Substitutions in an antibody Fv against ribosomal protein eS24

The target is the archaeal small ribosomal subunit protein eS24.

Target sequence: MEIEVVSERNNPLLRRVELRIRVEHKGKKTPTRDEVREAIAKIKKVQKDRVIVDYLHSEFGWGVSRGYVKIYDTKKDALEIEEEHILIRNGLIEKKEG

Starting Fv, numbered sequentially along each chain: VH: QVQLVQSGAEVKKPGSSVKVSCKASGGSINRSLLSWVRQAPGQGLEWMGWIIPKRGKPNYAQKFQGRVIITADESSNTAYMELNSLKSEDTAVYYCAKAPDYDPKDRYDDGYLYLEIWGQGTMVTVSS VL: DIVLTQTPLSLPVSLGDQASISCRSSQSLDEYDEDELLHWYLQKPGQSPKLLIYKVSNRASGVPDRFSGSGSGTDFTLKISRVEAEDLGVYFCSQEDNNPRLTFGAGTKLELK

In silico complex, binder last:
């Protein structure tokens, strides 16, 4: 799996950096959100719990995916700002019946 | 409705400093970004910098780095722009302007910086 | 740095004319599913600038239907379907970069013939 950061935007009002990424995984299955989070955390030298994958979309079966990734200033910021269903999909919180 | 009211016109000598105030009413400055934009006579608009008052950390245009200080006082709901080492080329109208308040619960409100509300402007004249 | 080039710099019109103002960006603004952060302001004589259009095509509150924005990539247009006397002034395009920082075009003066 190889990741290219194709754009990077600072969003100071939402306390995050917003990445558009391209993921090459030719000959392999589409990577999970968790695999992408770990790879981005390594590339950006940040803790994994600051990294949220909003979406990953596969393209045409060429072993390429496009992604939108948010890196919050802190885990607390992610928990405060990000939508609950996005947090659940990224494993930062568990789904609970209230 | 938020309104921005700026301090009055100033006449300054070269080498001095000016501090322009921008007071908000009808809403808090803490939920958005404020920018300072200047306009020399007969010229276009030039962005100087912004501040997020709640965070207190400004971002300056490279041209003004080292000469401009942008601050905010939450208790008085007022932002300030100080420009040091004034030159005749700094003669301009100085505007404060406010981006929309952000709402993290709105899926489509991604914290953009377009300037929705503008102050009346403050003329600063630098002459010997 | 992104440079915005407005054309024309001066646009003489008669009242009731359609007017069209161009803003060209030195770099494409429509990459990788990002919003295009191109905005338009009007400064009437003796007044502060006012927001007209944000994110290419969205009219700000209170802006009449005769104003419309369009475009993508590097080429953006502001149109006025029927110019009224209150529309005279200088129009600026603006963009947000990734830092973020703001930049403005040089302006287009809409004036009577």
């Amino acid at each position: 799996m190889e990741i290219e950061v194709v754009s990077e935007r600072n969003n100071p009002l939402l306390r995050r950096v917003e990445l558009r990424i391209r993921v090459e995984h030719k000959g392999k299955k589409t990577p999970t959100r968790d695999e992408v989070r770990e790879a981005i955390a390594k590339i950006k030298k940040v803790q994994k719990d600051r990294v949220i994958v909003d979406y990953l979309h596969s393209e045409f079966g060429w072993g390429v995916s496009r992604g939108y990734v948010k890196i919050y200033d802190t885990k607390k910021d992610a928990l405060e700002i990000e939508e609950e269903h996005i947090l659940i999909r990224n494993g930062l919180i568990e789904k609970k019946e209230g | 409705q938020v309104q921005l009211v700026q301090s009055g016109a100033e006449v300054k000598k070269p080498g001095s400093s000016v501090k322009v105030s921008c007071k908000a009413s009808g809403g808090s400055i803490n939920r958005s970004l404020l920018s300072w934009v200047r306009q020399a006579p007969g010229q276009g608009l030039e962005w100087m910098g912004w501040i997020i008052p709640k965070r207190g950390k400004p971002n300056y245009a490279q041209k003004f780095q080292g000469r401009v200080i942008i601050t905010a006082d939450e208790s008085s709901n007022t932002a300030y722009m100080e420009l040091n080492s004034l030159k005749s080329e700094d003669t301009a109208v100085y505007y404060c302007a406010k981006a929309p308040d952000y709402d993290p619960k709105d899926r489509y409100d991604d914290g953009y910086l377009y300037l929705e509300i503008w102050g009346q402007g403050t003329m600063v004249t630098v002459s010997s | 740095d992104i440079v915005l080039t407005q054309t024309p710099l001066s646009l003489p019109v008669s009242l009731g004319d359609q007017a069209s103002i161009s803003c060209r960006s030195s770099q494409s603004l429509d990459e990788y599913d990002e919003d295009e952060l191109l905005h338009w302001y009007l400064q009437k004589p003796g007044q502060s600038p006012k927001l007209l259009i944000y994110k290419v095509s969205n009219r700000a509150s209170g802006v009449p239907d005769r104003f419309s924005g369009s475009g993508s990539g590097t080429d953006f247009t502001l149109k006025i379907s029927r110019v009224e006397a209150e529309d005279l002034g200088v129009y600026f395009c603006s963009q947000e970069d990734n830092n973020p920082r703001l930049t403005f075009g040089a302006g287009t003066k809409l004036e009577l013939k």

All structures and binding effects described here come from computation, and none has been measured.

The first variant changes VH arginine 55 to alanine. In CDR-H2, the arginine lies against target Arg15. How does this substitution affect recognition of the target?

Prediction: Recognition suffers, and the starting design remains the baseline. The variant cannot be placed reliably on the target, but alanine may be too short to reach Arg15.

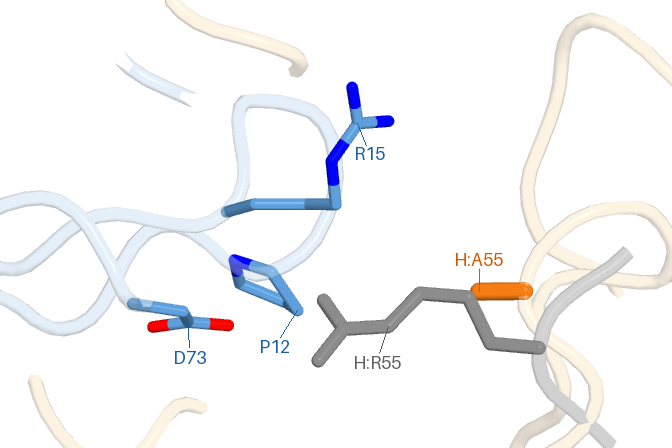
VH arginine 55 to alanine, with the old side chain gray, the new one orange, and target Pro12, Arg15 and Asp73 blue. Dashes in these pictures mark polar contacts in a single prediction; some don't hold up in repeat predictions, and the text doesn't count them.

In CDR-H3, VH Tyr102 rests on target Leu13. Does changing tyrosine 102 to glutamate give tighter binding than the baseline?

Prediction: No, far weaker binding. No dependable bound structure emerges, though a charge is probably a poor neighbour for a nonpolar leucine.

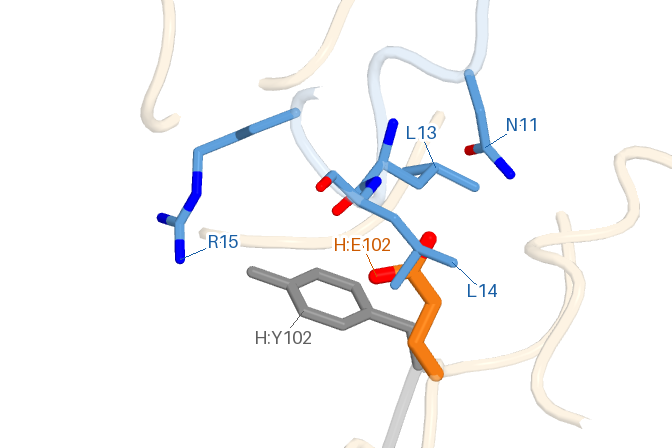
VH tyrosine 102 to glutamate, with target Asn11, Leu13, Leu14 and Arg15.

VH Asp110 makes a backbone hydrogen bond to target Asn11. Is binding diminished by changing aspartate 110 to isoleucine?

Prediction: No, it is about the same, and the baseline stands. Isoleucine leans on target Arg9 instead, while VH Tyr102 and Tyr108 gain packing, perhaps offsetting the lost bond.

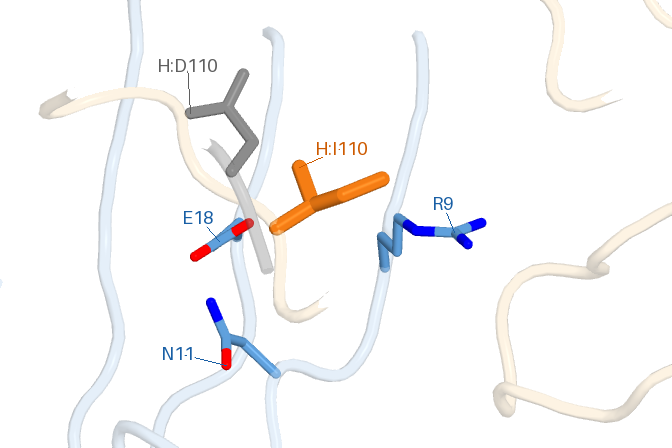
VH aspartate 110 to isoleucine, the old binder overlaid on the new pose, with target Arg9, Asn11 and Glu18.

Back in CDR-H2, VH Arg55 presses against target Arg15. Might changing arginine 55 to tyrosine be expected to weaken binding?

Prediction: No; it should bind better, and this becomes the baseline. Tyrosine both packs against Arg15 and hydrogen bonds to it, likely preserving contact without pairing two positive charges. Elsewhere, VH Tyr102 reaches target Leu14 and VH Tyr112 meets target Arg9.

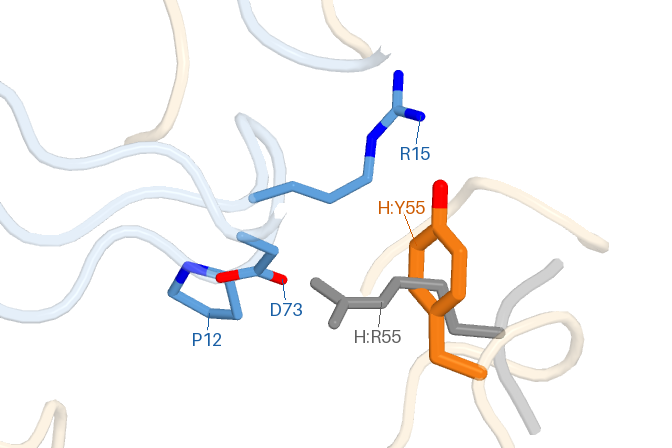
VH arginine 55 to tyrosine, with target Pro12, Arg15 and Asp73.

In CDR-L1, VL Tyr32 covers target Val6, Ser7 and Arg20. Does the tyrosine 32 to valine variant retain, exceed or fall short of baseline binding?

Prediction: It falls short. Valine makes no lasting contact, and VL Glu34 loses its hydrogen bond to target Ser7. Spanning this surface seems to take a larger side chain.

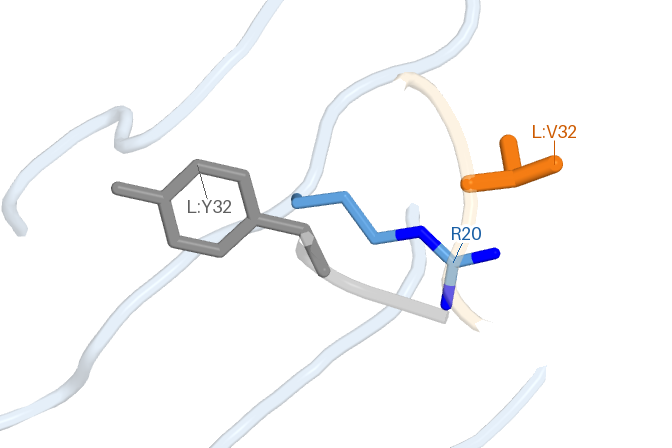
VL tyrosine 32 to valine, the old binder overlaid on the new pose, with target Arg20.

VL Asp33 has three target partners: a salt bridge with Arg66, a hydrogen bond to Tyr55 and a backbone hydrogen bond to Arg20. What does changing aspartate 33 to isoleucine do to recognition?

Prediction: Recognition suffers badly. The bound arrangement is uncertain, but a hydrocarbon side chain can form neither salt bridges nor hydrogen bonds, which plausibly explains the loss.

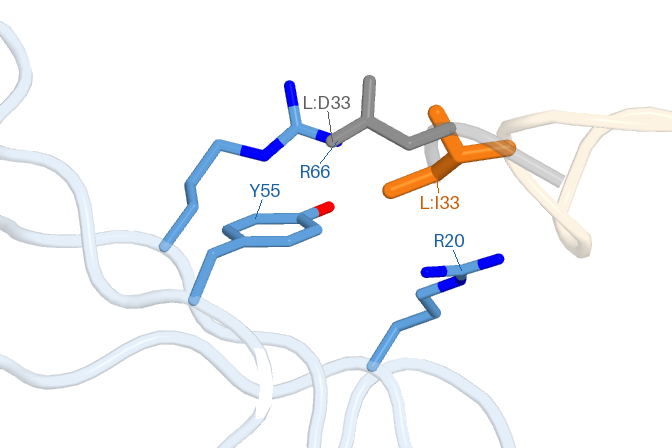
VL aspartate 33 to isoleucine, with target Arg20, Tyr55 and Arg66.

In CDR-H1, VH Ser32 only grazes target Leu13. Does the serine 32 to asparagine variant bind more tightly than the baseline?

Prediction: No, about as tightly, so serine stays. Asparagine finds no consistent partner. VH Lys105 and Asp110 gain polar contacts while VH Leu33 and Tyr112 lose packing, and these shifts may cancel.

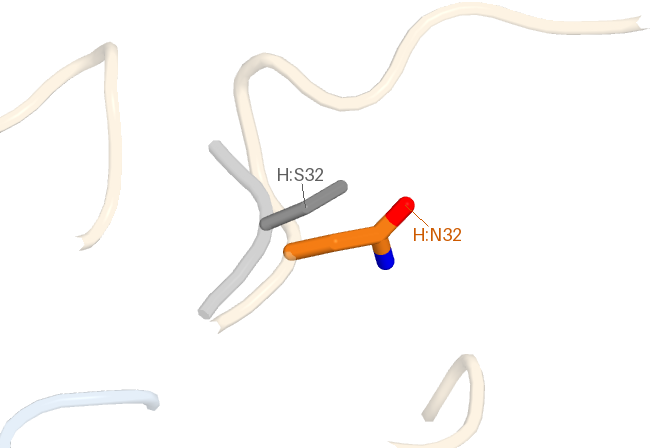
VH serine 32 to asparagine, with no target residue near enough to draw.

VL Asp33 bonds with target Arg20, Tyr55 and Arg66. Is binding diminished by changing aspartate 33 to glutamate?

Prediction: No, it is essentially undiminished, though aspartate is kept. Glutamate holds only the hydrogen bond to target Tyr55. Set beside isoleucine, this suggests that an acidic or hydrogen-bonding group matters more than the particular salt bridge.

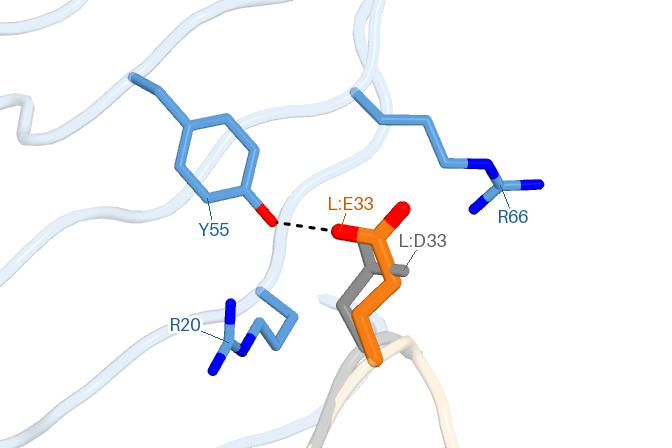
VL aspartate 33 to glutamate, with target Arg20, Tyr55 and Arg66.

Next door, VL Glu34 hydrogen bonds to target Ser7. Might the glutamate 34 to glycine variant bind more poorly?

Prediction: No; it should bind better, and glycine joins the baseline. It merely brushes target Arg20, but VL Glu31 takes over the Ser7 bond, VL Tyr32 reaches target Arg66, and VL Asp33 settles against target Tyr55. Glycine's flexibility may let its neighbours fit more closely.

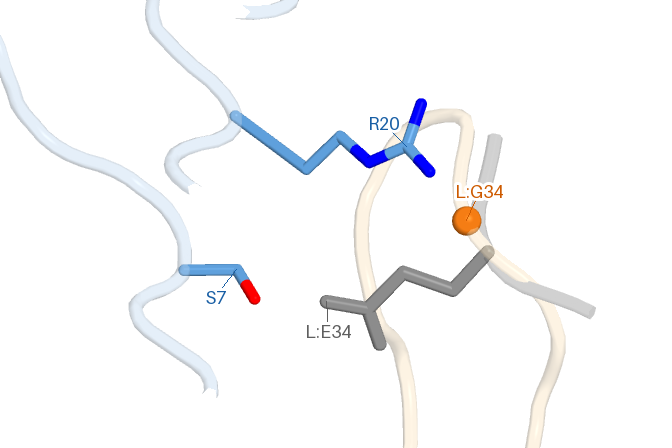
VL glutamate 34 to glycine, with target Ser7 and Arg20.

VH Ser32 still makes only glancing contact with target Leu13. Does the serine 32 to valine variant match, exceed or fall short of baseline binding?

Prediction: It falls far short. Valine has no stable contact, while VH Tyr102 gains a hydrogen bond to the target's Leu13 backbone. These contacts do not explain the drop.

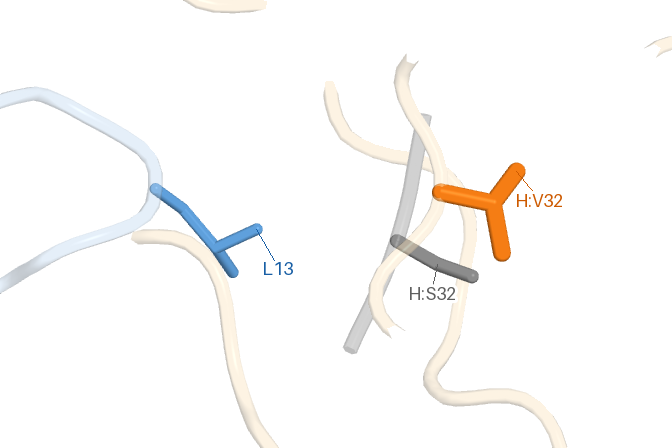
VH serine 32 to valine, with target Leu13.

VL Leu37 sits against target Arg9. How does changing leucine 37 to phenylalanine affect recognition?

Prediction: Recognition looks essentially the same, and leucine stays. The ring also rests on Arg9, apparently doing the same job. VL Asp97 gains a backbone hydrogen bond to that arginine, while VL Asn98 loses packing against target Glu8.

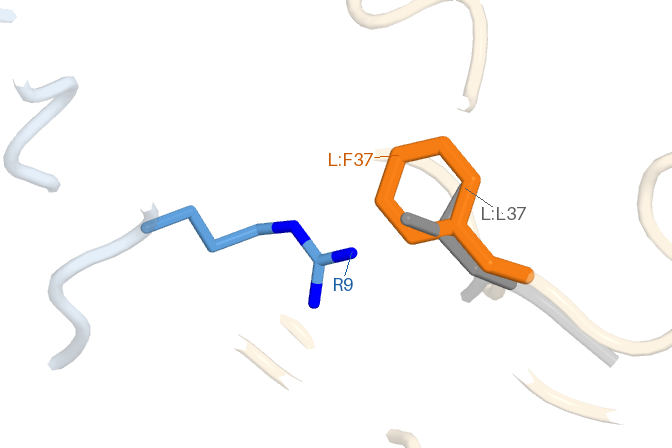
VL leucine 37 to phenylalanine, with target Arg9.

VH Gly111 forms a backbone hydrogen bond to target Arg9. Does the glycine 111 to methionine variant bind more tightly than the baseline?

Prediction: No, less tightly. Methionine keeps the bond and adds packing against target Asn11, Pro12 and Leu13. However, VH Asp110 ends up near the similarly charged target Glu18, and VL Tyr32 loses target Arg20. Those costs may outweigh the added contact.

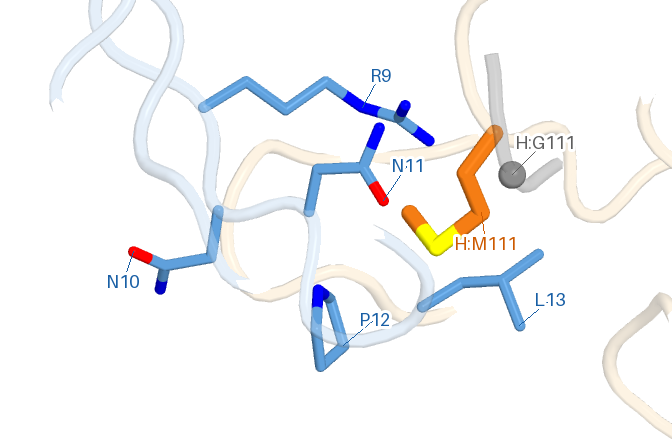
VH glycine 111 to methionine, with target Arg9 through Leu13.

In CDR-H1, VH Leu33 nestles against target Leu13. Is binding diminished by changing leucine 33 to tyrosine?

Prediction: No; it is enhanced, and this becomes the baseline. Tyrosine keeps the packing and hydrogen bonds to the Leu13 backbone, so it probably suits both parts of that residue. Target Arg9 also gains a salt bridge with VL Glu31 and a backbone hydrogen bond from VL Glu96, although VL Leu37 and Asn98 lose some packing.

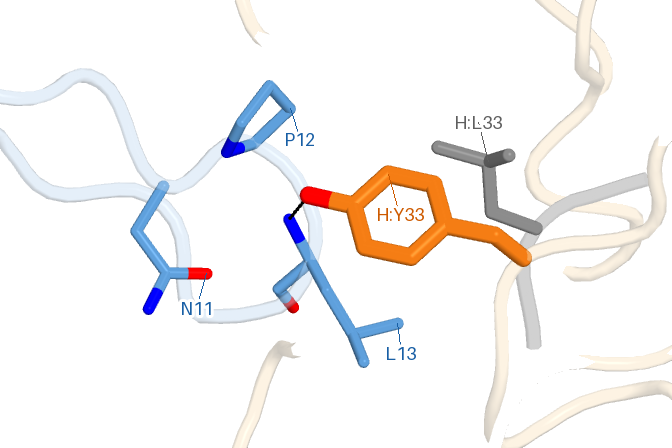
VH leucine 33 to tyrosine, with target Asn11, Pro12 and Leu13.

VH Arg31 just skims target Leu13. Might the arginine 31 to tryptophan variant bind more poorly?

Prediction: Yes, poorer binding is expected. Tryptophan likewise hardly reaches Leu13, while VH Tyr55 gains packing there and a hydrogen bond to its backbone. The contacts offer no clear reason for the loss.

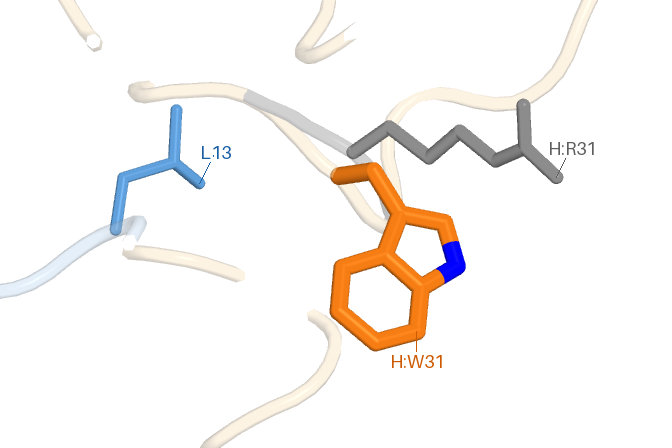
VH arginine 31 to tryptophan, with target Leu13.

VH Asp109 has no persistent contact with the target. Does the aspartate 109 to asparagine variant retain, exceed or fall short of baseline binding?

Prediction: It roughly retains it, and the baseline is unchanged. Asparagine also lacks a partner, suggesting that this charge matters little.

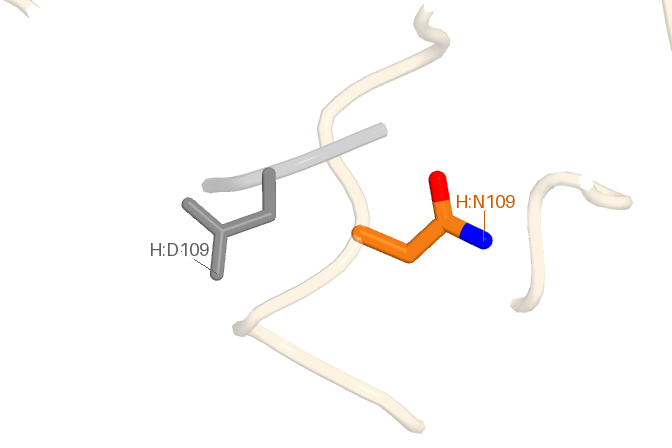
VH aspartate 109 to asparagine, with no target residue near enough to draw.

VH Tyr55 now simply lies against target Arg15. What does changing tyrosine 55 to tryptophan do to recognition?

Prediction: Recognition looks much the same, so tyrosine stays. Tryptophan keeps the Arg15 packing and hydrogen bonds to the target's Leu13 backbone. Either large, neutral ring seems to serve.

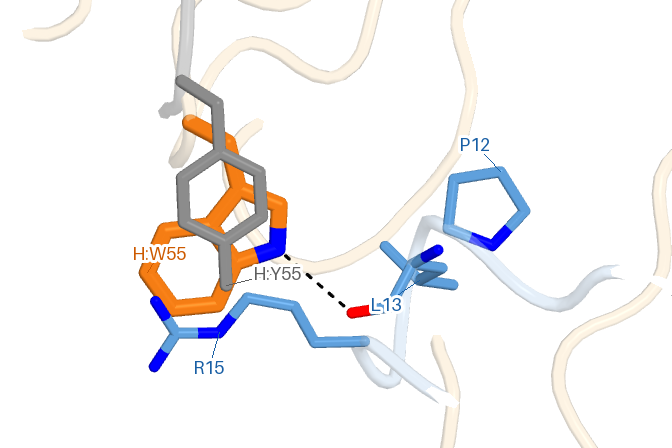
VH tyrosine 55 to tryptophan, with target Pro12, Leu13 and Arg15.

VH Tyr102 now rests on target Leu14. Does the tyrosine 102 to aspartate variant bind more tightly than the baseline?

Prediction: No, less tightly. Aspartate contacts target Leu13 instead, and VL Glu31 and Glu96 lose their hold on target Arg9. As with glutamate, an acid appears ill suited to these leucines.

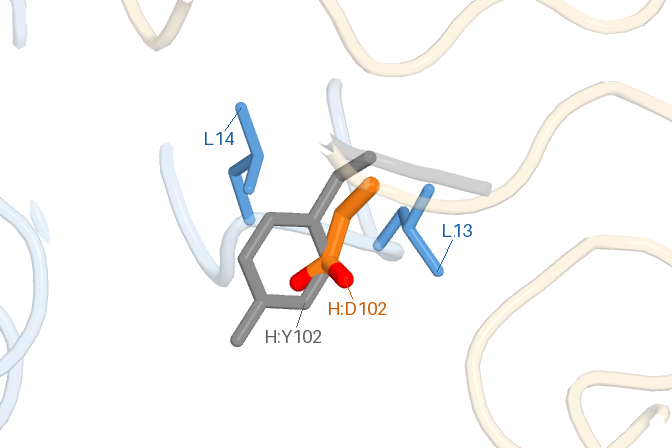
VH tyrosine 102 to aspartate, with target Leu13 and Leu14.

The best design combines VH arginine 55 to tyrosine, VL glutamate 34 to glycine and VH leucine 33 to tyrosine. It is predicted to bind far better than the start, with a confidently modelled interface.

Final sequence: VH: QVQLVQSGAEVKKPGSSVKVSCKASGGSINRSYLSWVRQAPGQGLEWMGWIIPKYGKPNYAQKFQGRVIITADESSNTAYMELNSLKSEDTAVYYCAKAPDYDPKDRYDDGYLYLEIWGQGTMVTVSS VL: DIVLTQTPLSLPVSLGDQASISCRSSQSLDEYDGDELLHWYLQKPGQSPKLLIYKVSNRASGVPDRFSGSGSGTDFTLKISRVEAEDLGVYFCSQEDNNPRLTFGAGTKLELK

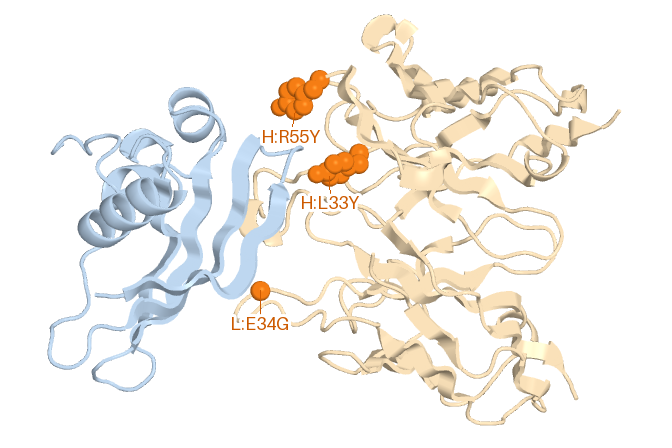
The final complex, target pale blue and binder pale orange, with substituted side chains as orange spheres.

The predictions favor aromatic and nonpolar side chains around the target's Pro12 to Arg15 stretch. VH Trp50, VH Ile52 and VL Pro100 cover the proline, VH Tyr33 and Tyr102 meet the leucines, and tyrosine or tryptophan at VH 55 suits the arginine.

Along the target's strands, they favor a large ring at VL 32, an acid at VL 33 facing target Tyr55 and Arg66, and glycine at VL 34. VL Glu31 and VL residues 96 to 99 hold target Ser7 to Asn10, largely through hydrogen bonds, though no variant tests them.

The predictions argue against acids at VH 102, small side chains at VH 55 or VL 32, isoleucine at VL 33, valine at VH 32, tryptophan at VH 31 and methionine at VH 111. They favor substitutions that help neighbouring residues fit, since extra contacts alone do not ensure better predicted binding.